Mutating a nanobody against a VRR-NUC domain protein

The target is a VRR-NUC domain-containing protein from Bacillota, possibly just one domain of it, and the binder is a nanobody (VHH).

Target sequence: MLEREVEKYFKEQVENTSSYCLKFTSPGTRGVPDRIVVSDRGVFFVELKRPKGGRLSPWQRRWRKKFRDLGHEVIVIHDKEGVDDFVNCYLA

Starting nanobody: QVQLQESGGGTVQPGGSLKLSCSAAPEPGISIKAMGWFRQAPGQEREFVAGIRWVSGSTYYADSVKGRFTISRDNAMNAVYLQMNSVKAEDTAVYYCAAGTTFGLSSDSNSYDYWGQGTQVTVSS

Structure prediction before any mutation:
């Protein structure tokens, strides 16, 4: 399963909760989370990875740690069932 | 951040059974999303055995253990178990409990953030 298939499913499921799924960028900075979810339950930073062989880059791992050290989770999702778990855990 | 403690290892005859346990003690603010078991025999790479998604309870297994091993969880105790049935000589290894904080169940050890110290399982005739 390709990362793009997970991304499509993610967007569909998030939007089904009346939430916004937006691209997140920081020009000149590598490895920031690539999605932001804006919902009535909160604002979430999300990285989507392919199911097999998908890994955070060294830059993404550093940023995930930096976010966590400041009290913010970068949510990492690898597959469609993981998308369902995220929606149920954070958006439902 | 997450302390993992395995137990239940030991010596078992081929065809026998053994049950491994792992308890997790996450620090506040850490949310476990998956747990699994890996194993490593002498001179071999660490390999995936079984995993469980914490939210849904869905499981999956390496082909080499399907039908013989069962992973389960205790929803109240932050614990996972590996029931090993019909064990074979090739199941001899150190078994490691692993916990991940990402939404995804993966056979890739890099998907798991926290590891136990390991418990020895020896299948001996």
């Amino acid at each position: 399963m390709l990362e793009r298939e997970v991304e499509k499913y993610f967007k569909e499921q998030v939007e089904n909760t009346s939430s916004y799924c937006l691209k997140f960028t920081s020009p000149g900075t590598r490895g920031v989370p690539d999605r932001i979810v804006v919902s009535d339950r909160g604002v979430f930073f999300v990285e989507l990875k392919r199911p097999k062989g998908g890994r955070l880059s060294p830059w993404q791992r550093r940023w995930r740690k930096k976010f966590r050290d400041l009290g913010h989770e970068v949510i990492v999702i690898h597959d469609k069932e993981g998308v369902d778990d995220f929606v149920n855990c954070y958006l439902a | 951040q997450v302390q993992l403690q395995e137990s239940g290892g030991g010596t078992v005859q081929p065809g026998g059974s053994l049950k491994l346990s792992c308890s997790a003690a996450p620090e506040p603010g850490i949310s476990i999303k998956a747990m699994g078991w890996f194993r490593q025999a002498p001179g071999q790479e660490r390999e995936f055995v079984a995993g469980i998604r914490w939210v849904s309870g869905s499981t999956y297994y390496a082909d080499s253990v399907k039908g013989r091993f069962t992973i389960s969880r205790d929803n109240a105790m932050n614990a996972v178990y590996l029931q090993m049935n019909s064990v074979k000589a090739e199941d001899t290894a150190v078994y490691y409990c692993a916990a991940g904080t990402t939404f995804g169940l993966s056979s890739d050890s890099n998907s798991y953030d926290y590891w136990g110290q390991g418990t020895q399982v020896t299948v001996s005739s």

The site on the target spans a strand carrying Ile75 to Ile77, the loop residues Glu73, His78 and Asp79 on either side, and a helical stretch from Glu81 to Tyr90, with Arg55, Arg64 and Arg68 nearby. Numbering is sequential along each chain and follows no antibody scheme. All structures and binding effects here are model predictions, and none is an experimental finding. Each design is made from the running best, initially the starting nanobody.

1. F103I changes the binder's Phe103, in CDR3, which rests against the target's Ile75, Ile77, Gly82, Asp85, Phe86 and Tyr90 while its backbone hydrogen-bonds to that of Val76 and His78. In comparison to the running best, the binder carrying F103I shows a large predicted loss of affinity. The variant cannot be placed reliably on the target. Isoleucine is hydrophobic too, but its shorter, branched shape probably cannot fill the space of a flat ring.

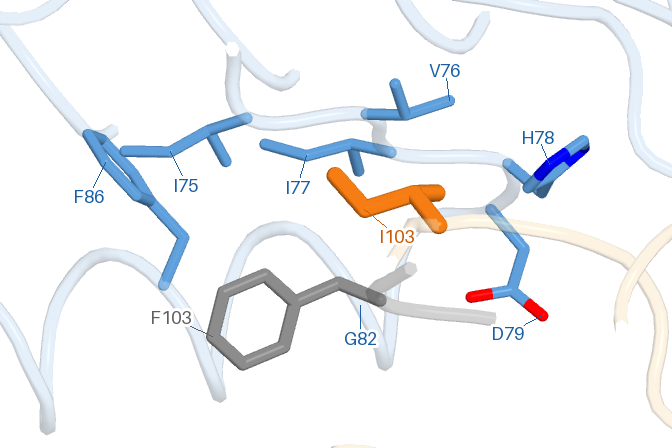
F103I laid onto the earlier design's pose near target Ile75, Ile77 and Phe86, with the old side chain gray, the new one orange and target residues blue. Each close-up shows one of several predicted models, with close polar atoms joined by dashes; the description keeps to bonds found in a majority of the models.

2. F103Q replaces the same ring, in its largely hydrophobic pocket between strand and helix, with a flexible amide. The F103Q variant is predicted to be a much weaker binder than the running best. Again no dependable binding arrangement emerges. Glutamine likely gives up the ring's packing and finds few partners for its polar end. The starting nanobody remains the running best.

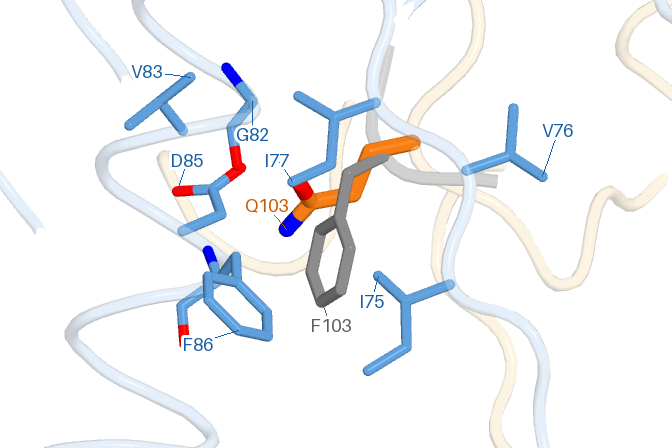
F103Q laid onto the earlier design's pose, with target Ile75, Ile77, Val83 and Phe86.

3. N110R alters Asn110 in CDR3, which only grazes the target's Arg55. With N110R applied, predicted binding is enhanced. Arg110 lies against Arg55, and the binder's Thr102 gains a hydrogen bond to the target's His78. Arginines can stack despite their like charges, but the gain may owe as much to a small adjustment of the loop as to this pairing. N110R is carried forward.

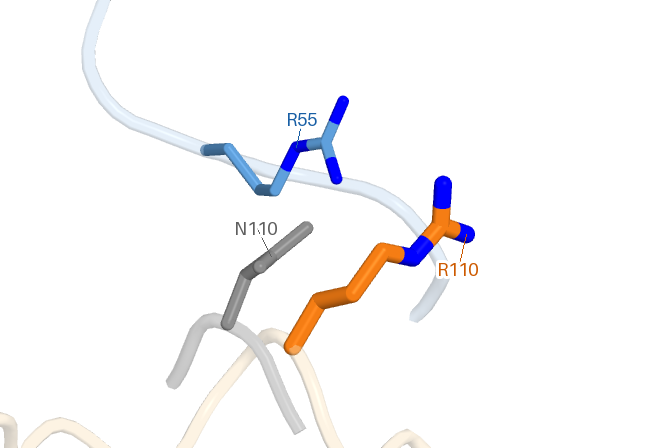
N110R beside target Arg55.

4. R53A trims Arg53 in CDR2, which forms salt bridges with the target's Asp79 and Glu81 and also leans on Glu81. What happens to modelled binding with R53A is that it drops sharply. The complex no longer has a trustworthy pose. A methyl group can neither reach nor neutralize these carboxylates, which suggests that the arginine anchors CDR2 on the acidic patch. The mutation is discarded.

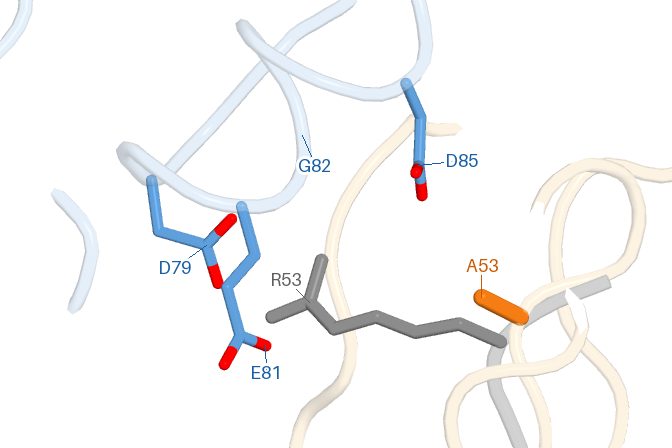
R53A with target Asp79, Glu81 and Asp85.

5. L105F enlarges Leu105 in CDR3, a residue in only marginal contact with the target's Asp79. Incorporating L105F is expected to boost affinity. Phe105 hardly touches Asp79 either, but the binder's Lys33 and Tyr60 gain hydrogen bonds to the target's Tyr90 and Glu81, respectively. The bond from Thr102 to His78 and the packing of Arg110 on Arg55 disappear. The ring may act indirectly, by supporting the shape of CDR3. L105F joins N110R in the running best.

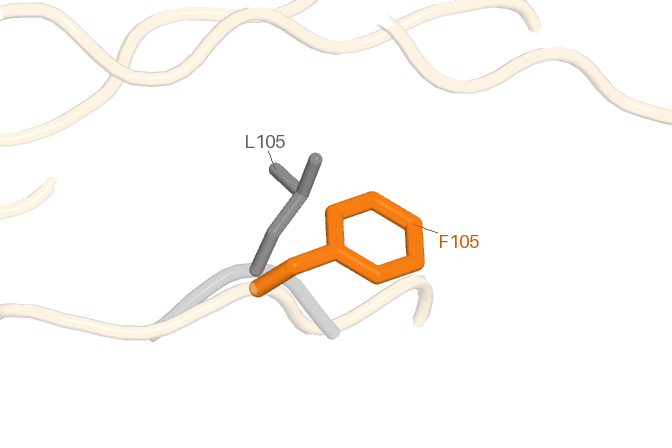
L105F, with no target residue close enough to be drawn.

6. K33Y changes Lys33 in CDR1, which has a salt bridge to the target's Glu73 and a hydrogen bond to Tyr90. Compared with the running best, the binder carrying K33Y shows essentially no change in predicted affinity. Tyr33 hydrogen-bonds to both partners and packs against them, while the binder's Thr102 settles on His78 and the Phe105 backbone bonds to Asp79. These additions plausibly offset the lost charge pair. Lys33 stays.

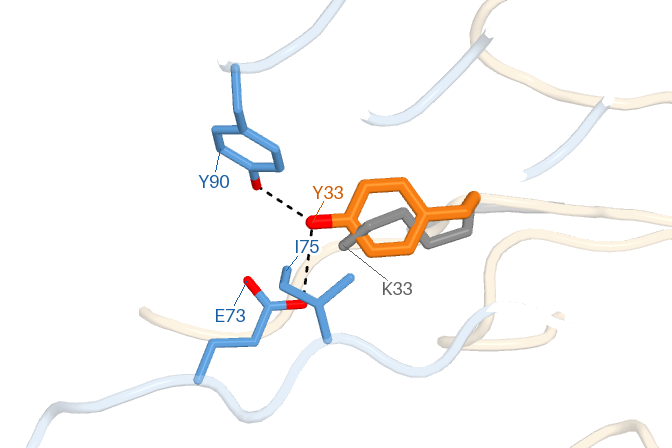
K33Y with target Glu73, Ile75 and Tyr90.

7. F105N puts a small polar residue in place of the binder's Phe105, which just brushes the target's Asp79. The F105N variant is computed to be a weaker binder than the running best. Asn105 skims Pro51 and Asp79, while the binder's Val55 and Arg110 pick up packing on the target's Cys89 and Arg55. These contacts do not explain the loss. Since phenylalanine outperforms both leucine and asparagine, hydrophobic bulk may help organize the loop, and Phe105 is retained.

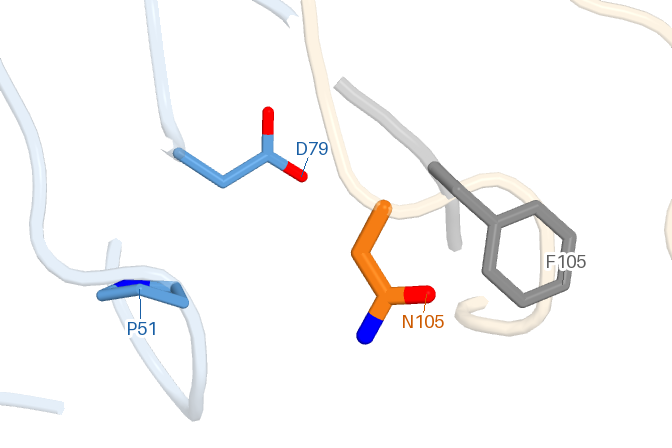
F105N with target Pro51 and Asp79.

8. Y114F removes the hydroxyl from Tyr114 in CDR3, which sits at the fringe of the site, lightly touching the target's Arg68. With Y114F applied, modelled binding is maintained. Phe114 has no persistent contact with the target, so the hydroxyl and its glancing contact appear to contribute little. The running best is unchanged.

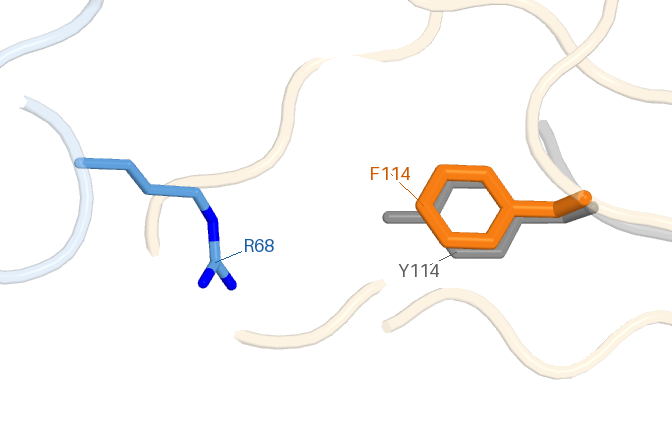
Y114F near target Arg68.

9. T102E introduces an acid at Thr102 in CDR3, which packs against the target's Val76. With T102E, predicted binding goes up. Glu102 preserves that packing, forms a salt bridge with Arg64 and hydrogen-bonds to His78. Elsewhere the binder's Arg110 returns to Arg55, and Tyr60 loses its bond to Glu81. Glutamate seems well matched to this spot, with a stem to cover the valine and a charged tip that reaches the arginine. T102E enters the running best.

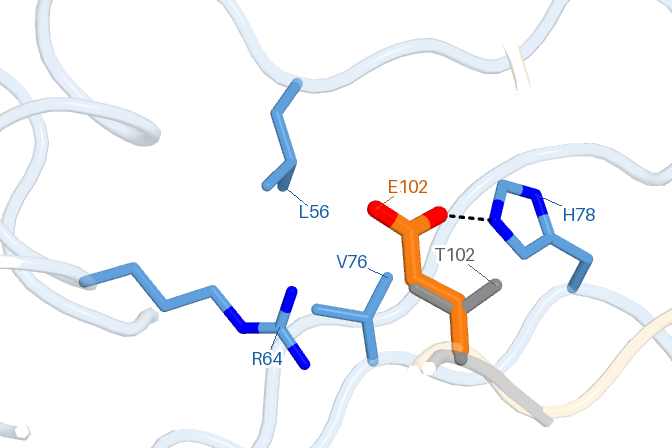
T102E with target Leu56, Arg64, Val76 and His78.

10. Y60N shortens Tyr60 in CDR2, now only loosely in touch with the target's Glu81. Incorporating Y60N is predicted to reduce affinity. Asn60 makes no lasting target contact, and the binder's Arg110 comes away from Arg55. So slight an original contact hardly explains the loss, and the ring may instead support neighboring parts of the binder. Tyr60 is kept.

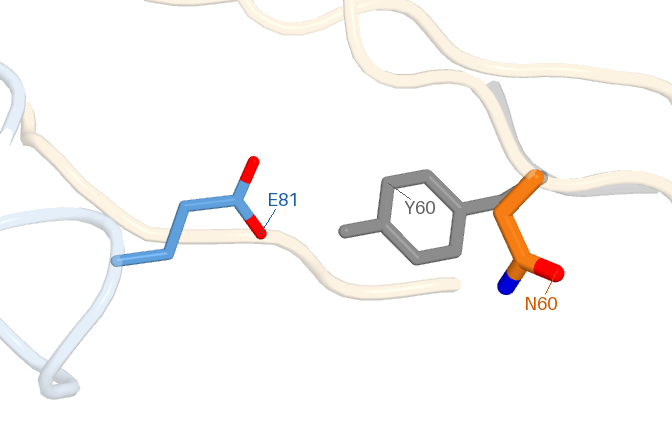
Y60N near target Glu81.

11. R110T changes the binder's Arg110, which rests on the target's Arg55 with their positive charges close together. Relative to the running best, the binder carrying R110T shows about the same predicted affinity. Thr110 hydrogen-bonds to Arg55 instead. Trading packing and some repulsion for a neutral polar contact appears to be an even exchange, and Arg110 remains.

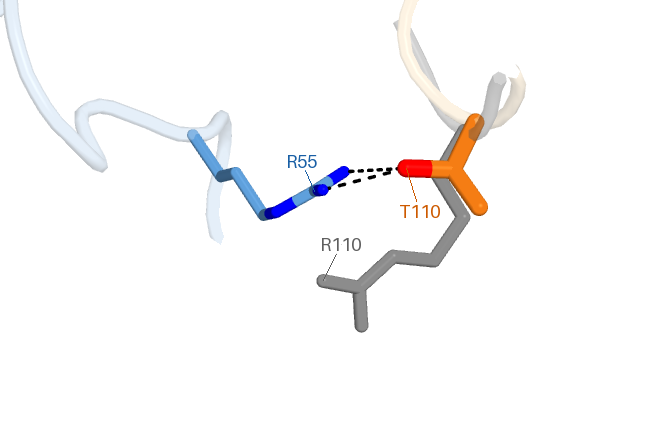
R110T beside target Arg55.

12. R110Q swaps that same arginine, still paired with the target's Arg55, for a fairly long but uncharged side chain. The R110Q variant is predicted to be no different from the running best in binding. Gln110 makes only a faint contact with Arg55. Neither positive charge nor close packing seems necessary here, so the contacts leave arginine's earlier advantage over asparagine unexplained. The mutation is not adopted.

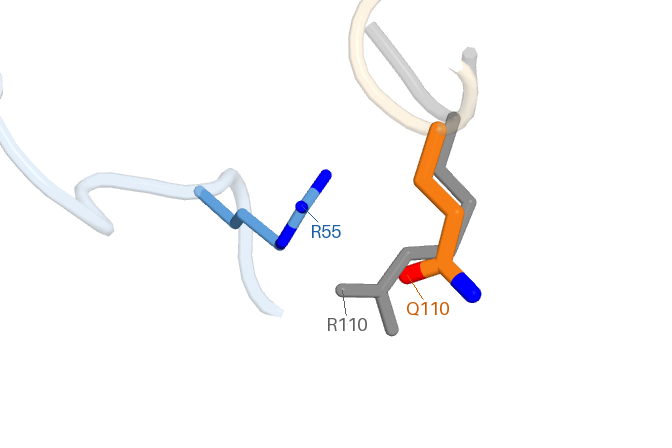
R110Q beside target Arg55.

13. F103P returns to the binder's Phe103, with its ring in the pocket and its backbone paired with the target's Val76 and His78. With F103P applied, predicted binding is greatly reduced. No convincing pose is found. Proline lacks the amide hydrogen used in backbone pairing and, like isoleucine and glutamine, offers no aromatic ring, which may be the shared cause of these losses. Phe103 stays.

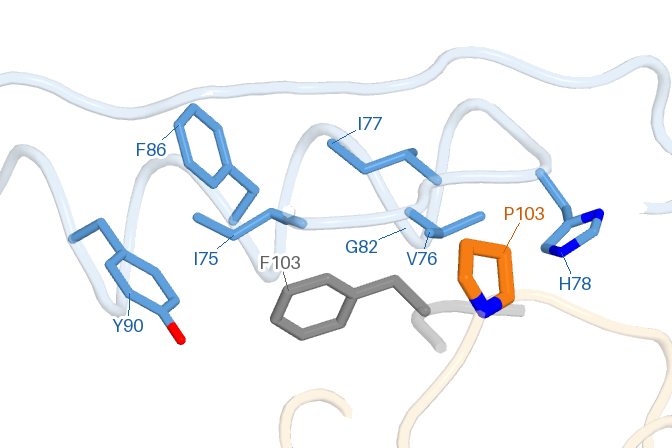
F103P laid onto the earlier design's pose, with target Val76, Ile77, His78 and Phe86.

14. Y60Q replaces the binder's Tyr60, at the edge of the target's Glu81, with an amide longer than asparagine. Modelled binding with Y60Q goes down. Gln60 holds no stable contact with the target, and Arg110 again loses its packing on Arg55. The extra length does not substitute for tyrosine, consistent with a supporting role for the ring. The running best stands.

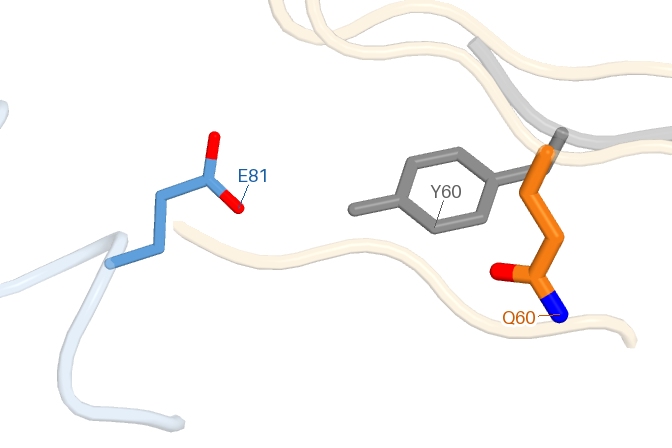
Y60Q near target Glu81.

15. E102I makes a hydrophobic residue of the binder's Glu102, which bridges to the target's Arg64, bonds to His78 and covers Val76. Incorporating E102I is expected to reduce affinity greatly. Ile102 packs on Val76 and His78 but makes neither polar interaction. The binder's Lys33 also loses its bond to Tyr90, although Tyr60 and the Phe105 backbone gain bonds to Glu81 and Asp79. Packing apparently cannot replace the charge pair, and a nonpolar group may sit poorly beside Arg64. Glu102 is retained.

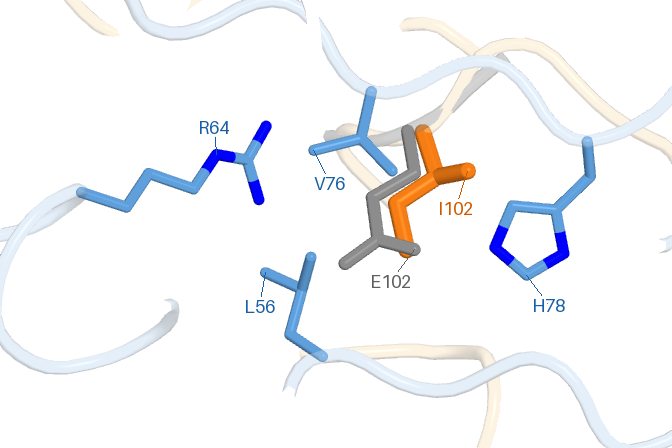
E102I with target Leu56, Arg64, Val76 and His78.

16. S56H enlarges Ser56 in CDR2, which hydrogen-bonds to the target's Glu81. In comparison to the running best, the binder carrying S56H shows a steep fall in predicted affinity. His56 presses against Glu81 without that bond, and the binder's Lys33 and Arg110 lose their bond to Tyr90 and packing on Arg55, respectively. The ring is probably too bulky for a spot that suits a small hydroxyl, and may shift the whole binder. Ser56 remains.

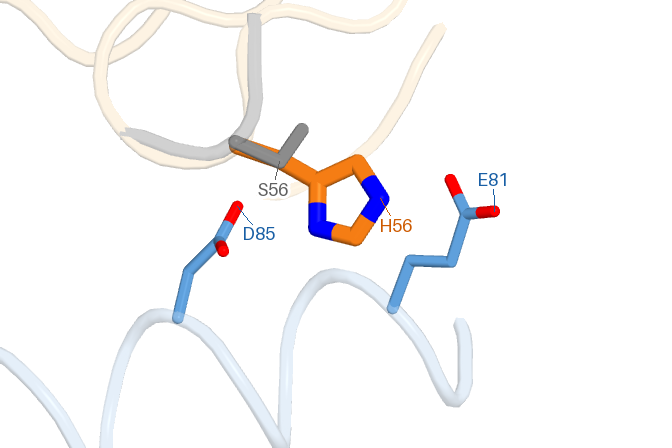
S56H with target Glu81 and Asp85.

17. I30E places a negative charge at Ile30 in CDR1, which lies against the target's Arg68. The I30E variant is computed to bind about as well as the running best. Glu30 forms a salt bridge with Arg68, while the binder's Arg110 slips off Arg55. A charge pair at the rim competes with water and may be worth no more than the packing it replaces. Ile30 is kept.

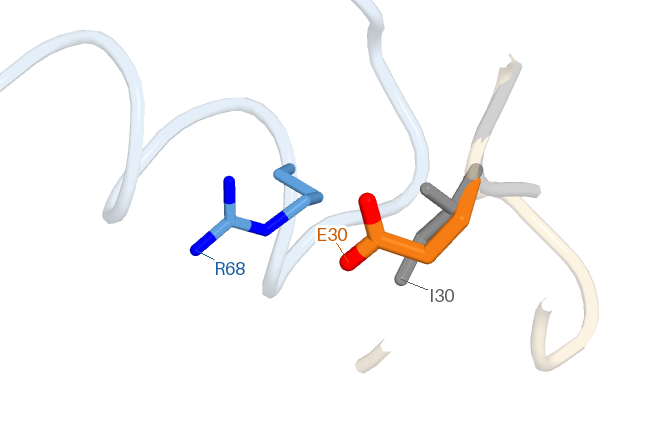
I30E beside target Arg68.

18. G104L adds a side chain to Gly104 in CDR3, which lightly contacts the target's His78 and Asp79. With G104L applied, binding is predicted to be reduced. Leu104 packs on His78, and the binder's Tyr60 regains its bond to Glu81, but Arg110 no longer packs on Arg55. Glycine may permit a backbone shape or close approach beside Phe103 that leucine hinders. The mutation is dropped.

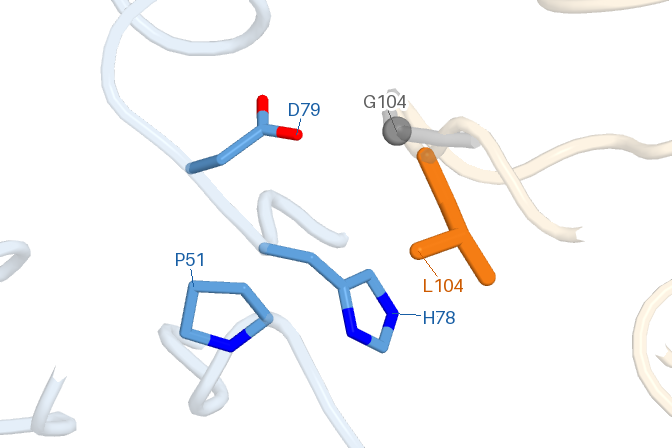
G104L with target Pro51, His78 and Asp79.

19. E102S puts a small hydroxyl residue in place of the binder's Glu102, the partner of the target's Arg64, Val76 and His78. What happens to predicted binding with E102S is that it declines. Ser102 keeps only the Val76 packing. The binder's Tyr60 and Phe105 backbone gain bonds to Glu81 and Asp79, and Arg110 leaves Arg55. Like threonine and isoleucine, serine cannot form a salt bridge with Arg64, though its polarity may explain why it costs less than isoleucine. Glu102 stays.

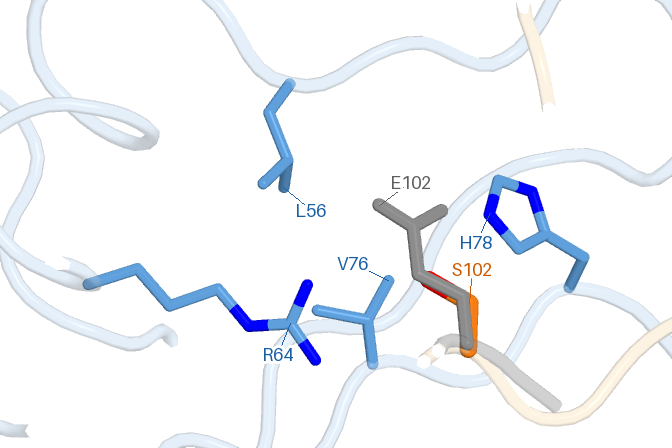
E102S with target Leu56, Arg64, Val76 and His78.

The best design overall is design 9, carrying T102E+L105F+N110R. It is predicted to bind far better than the starting nanobody, and its interface is modelled with confidence.

Final nanobody: QVQLQESGGGTVQPGGSLKLSCSAAPEPGISIKAMGWFRQAPGQEREFVAGIRWVSGSTYYADSVKGRFTISRDNAMNAVYLQMNSVKAEDTAVYYCAAGTEFGFSSDSRSYDYWGQGTQVTVSS

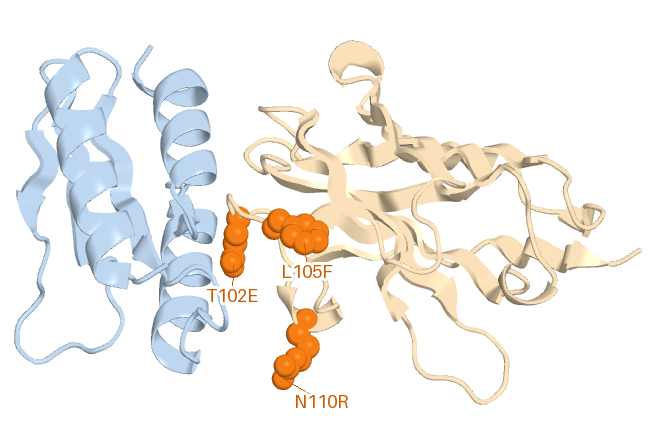
The whole final complex, with the target pale blue, the binder pale orange and the side chains changed by T102E+L105F+N110R as orange spheres.

Against this target, the predictions favor an interface built around the binder's Phe103, whose aromatic ring fills the pocket lined by the target's Ile75, Ile77 and Phe86 while its backbone pairs with Val76 and His78. Next to it, they favor glutamate at binder position 102 to reach Arg64 and His78, glycine at 104 and a large hydrophobic ring at 105. In CDR2, the target's acidic Asp79 and Glu81 call for the long, positive Arg53 and the small hydroxyl of Ser56, with Tyr60 in apparent support. The binder's Ser58 and Thr101 also hydrogen-bond to Glu81 and Arg64, respectively, but are untested.

The rim is more permissive. Predicted binding is similar with isoleucine or glutamate at binder position 30, lysine or tyrosine at 33, arginine, threonine or glutamine at 110, and tyrosine or phenylalanine at 114, so a new contact there need not mean a gain. The changes to avoid, according to the predictions, are removing the rings at 60, 103 or 105, removing the charges at 53 or 102, and adding bulk at 56 or 104.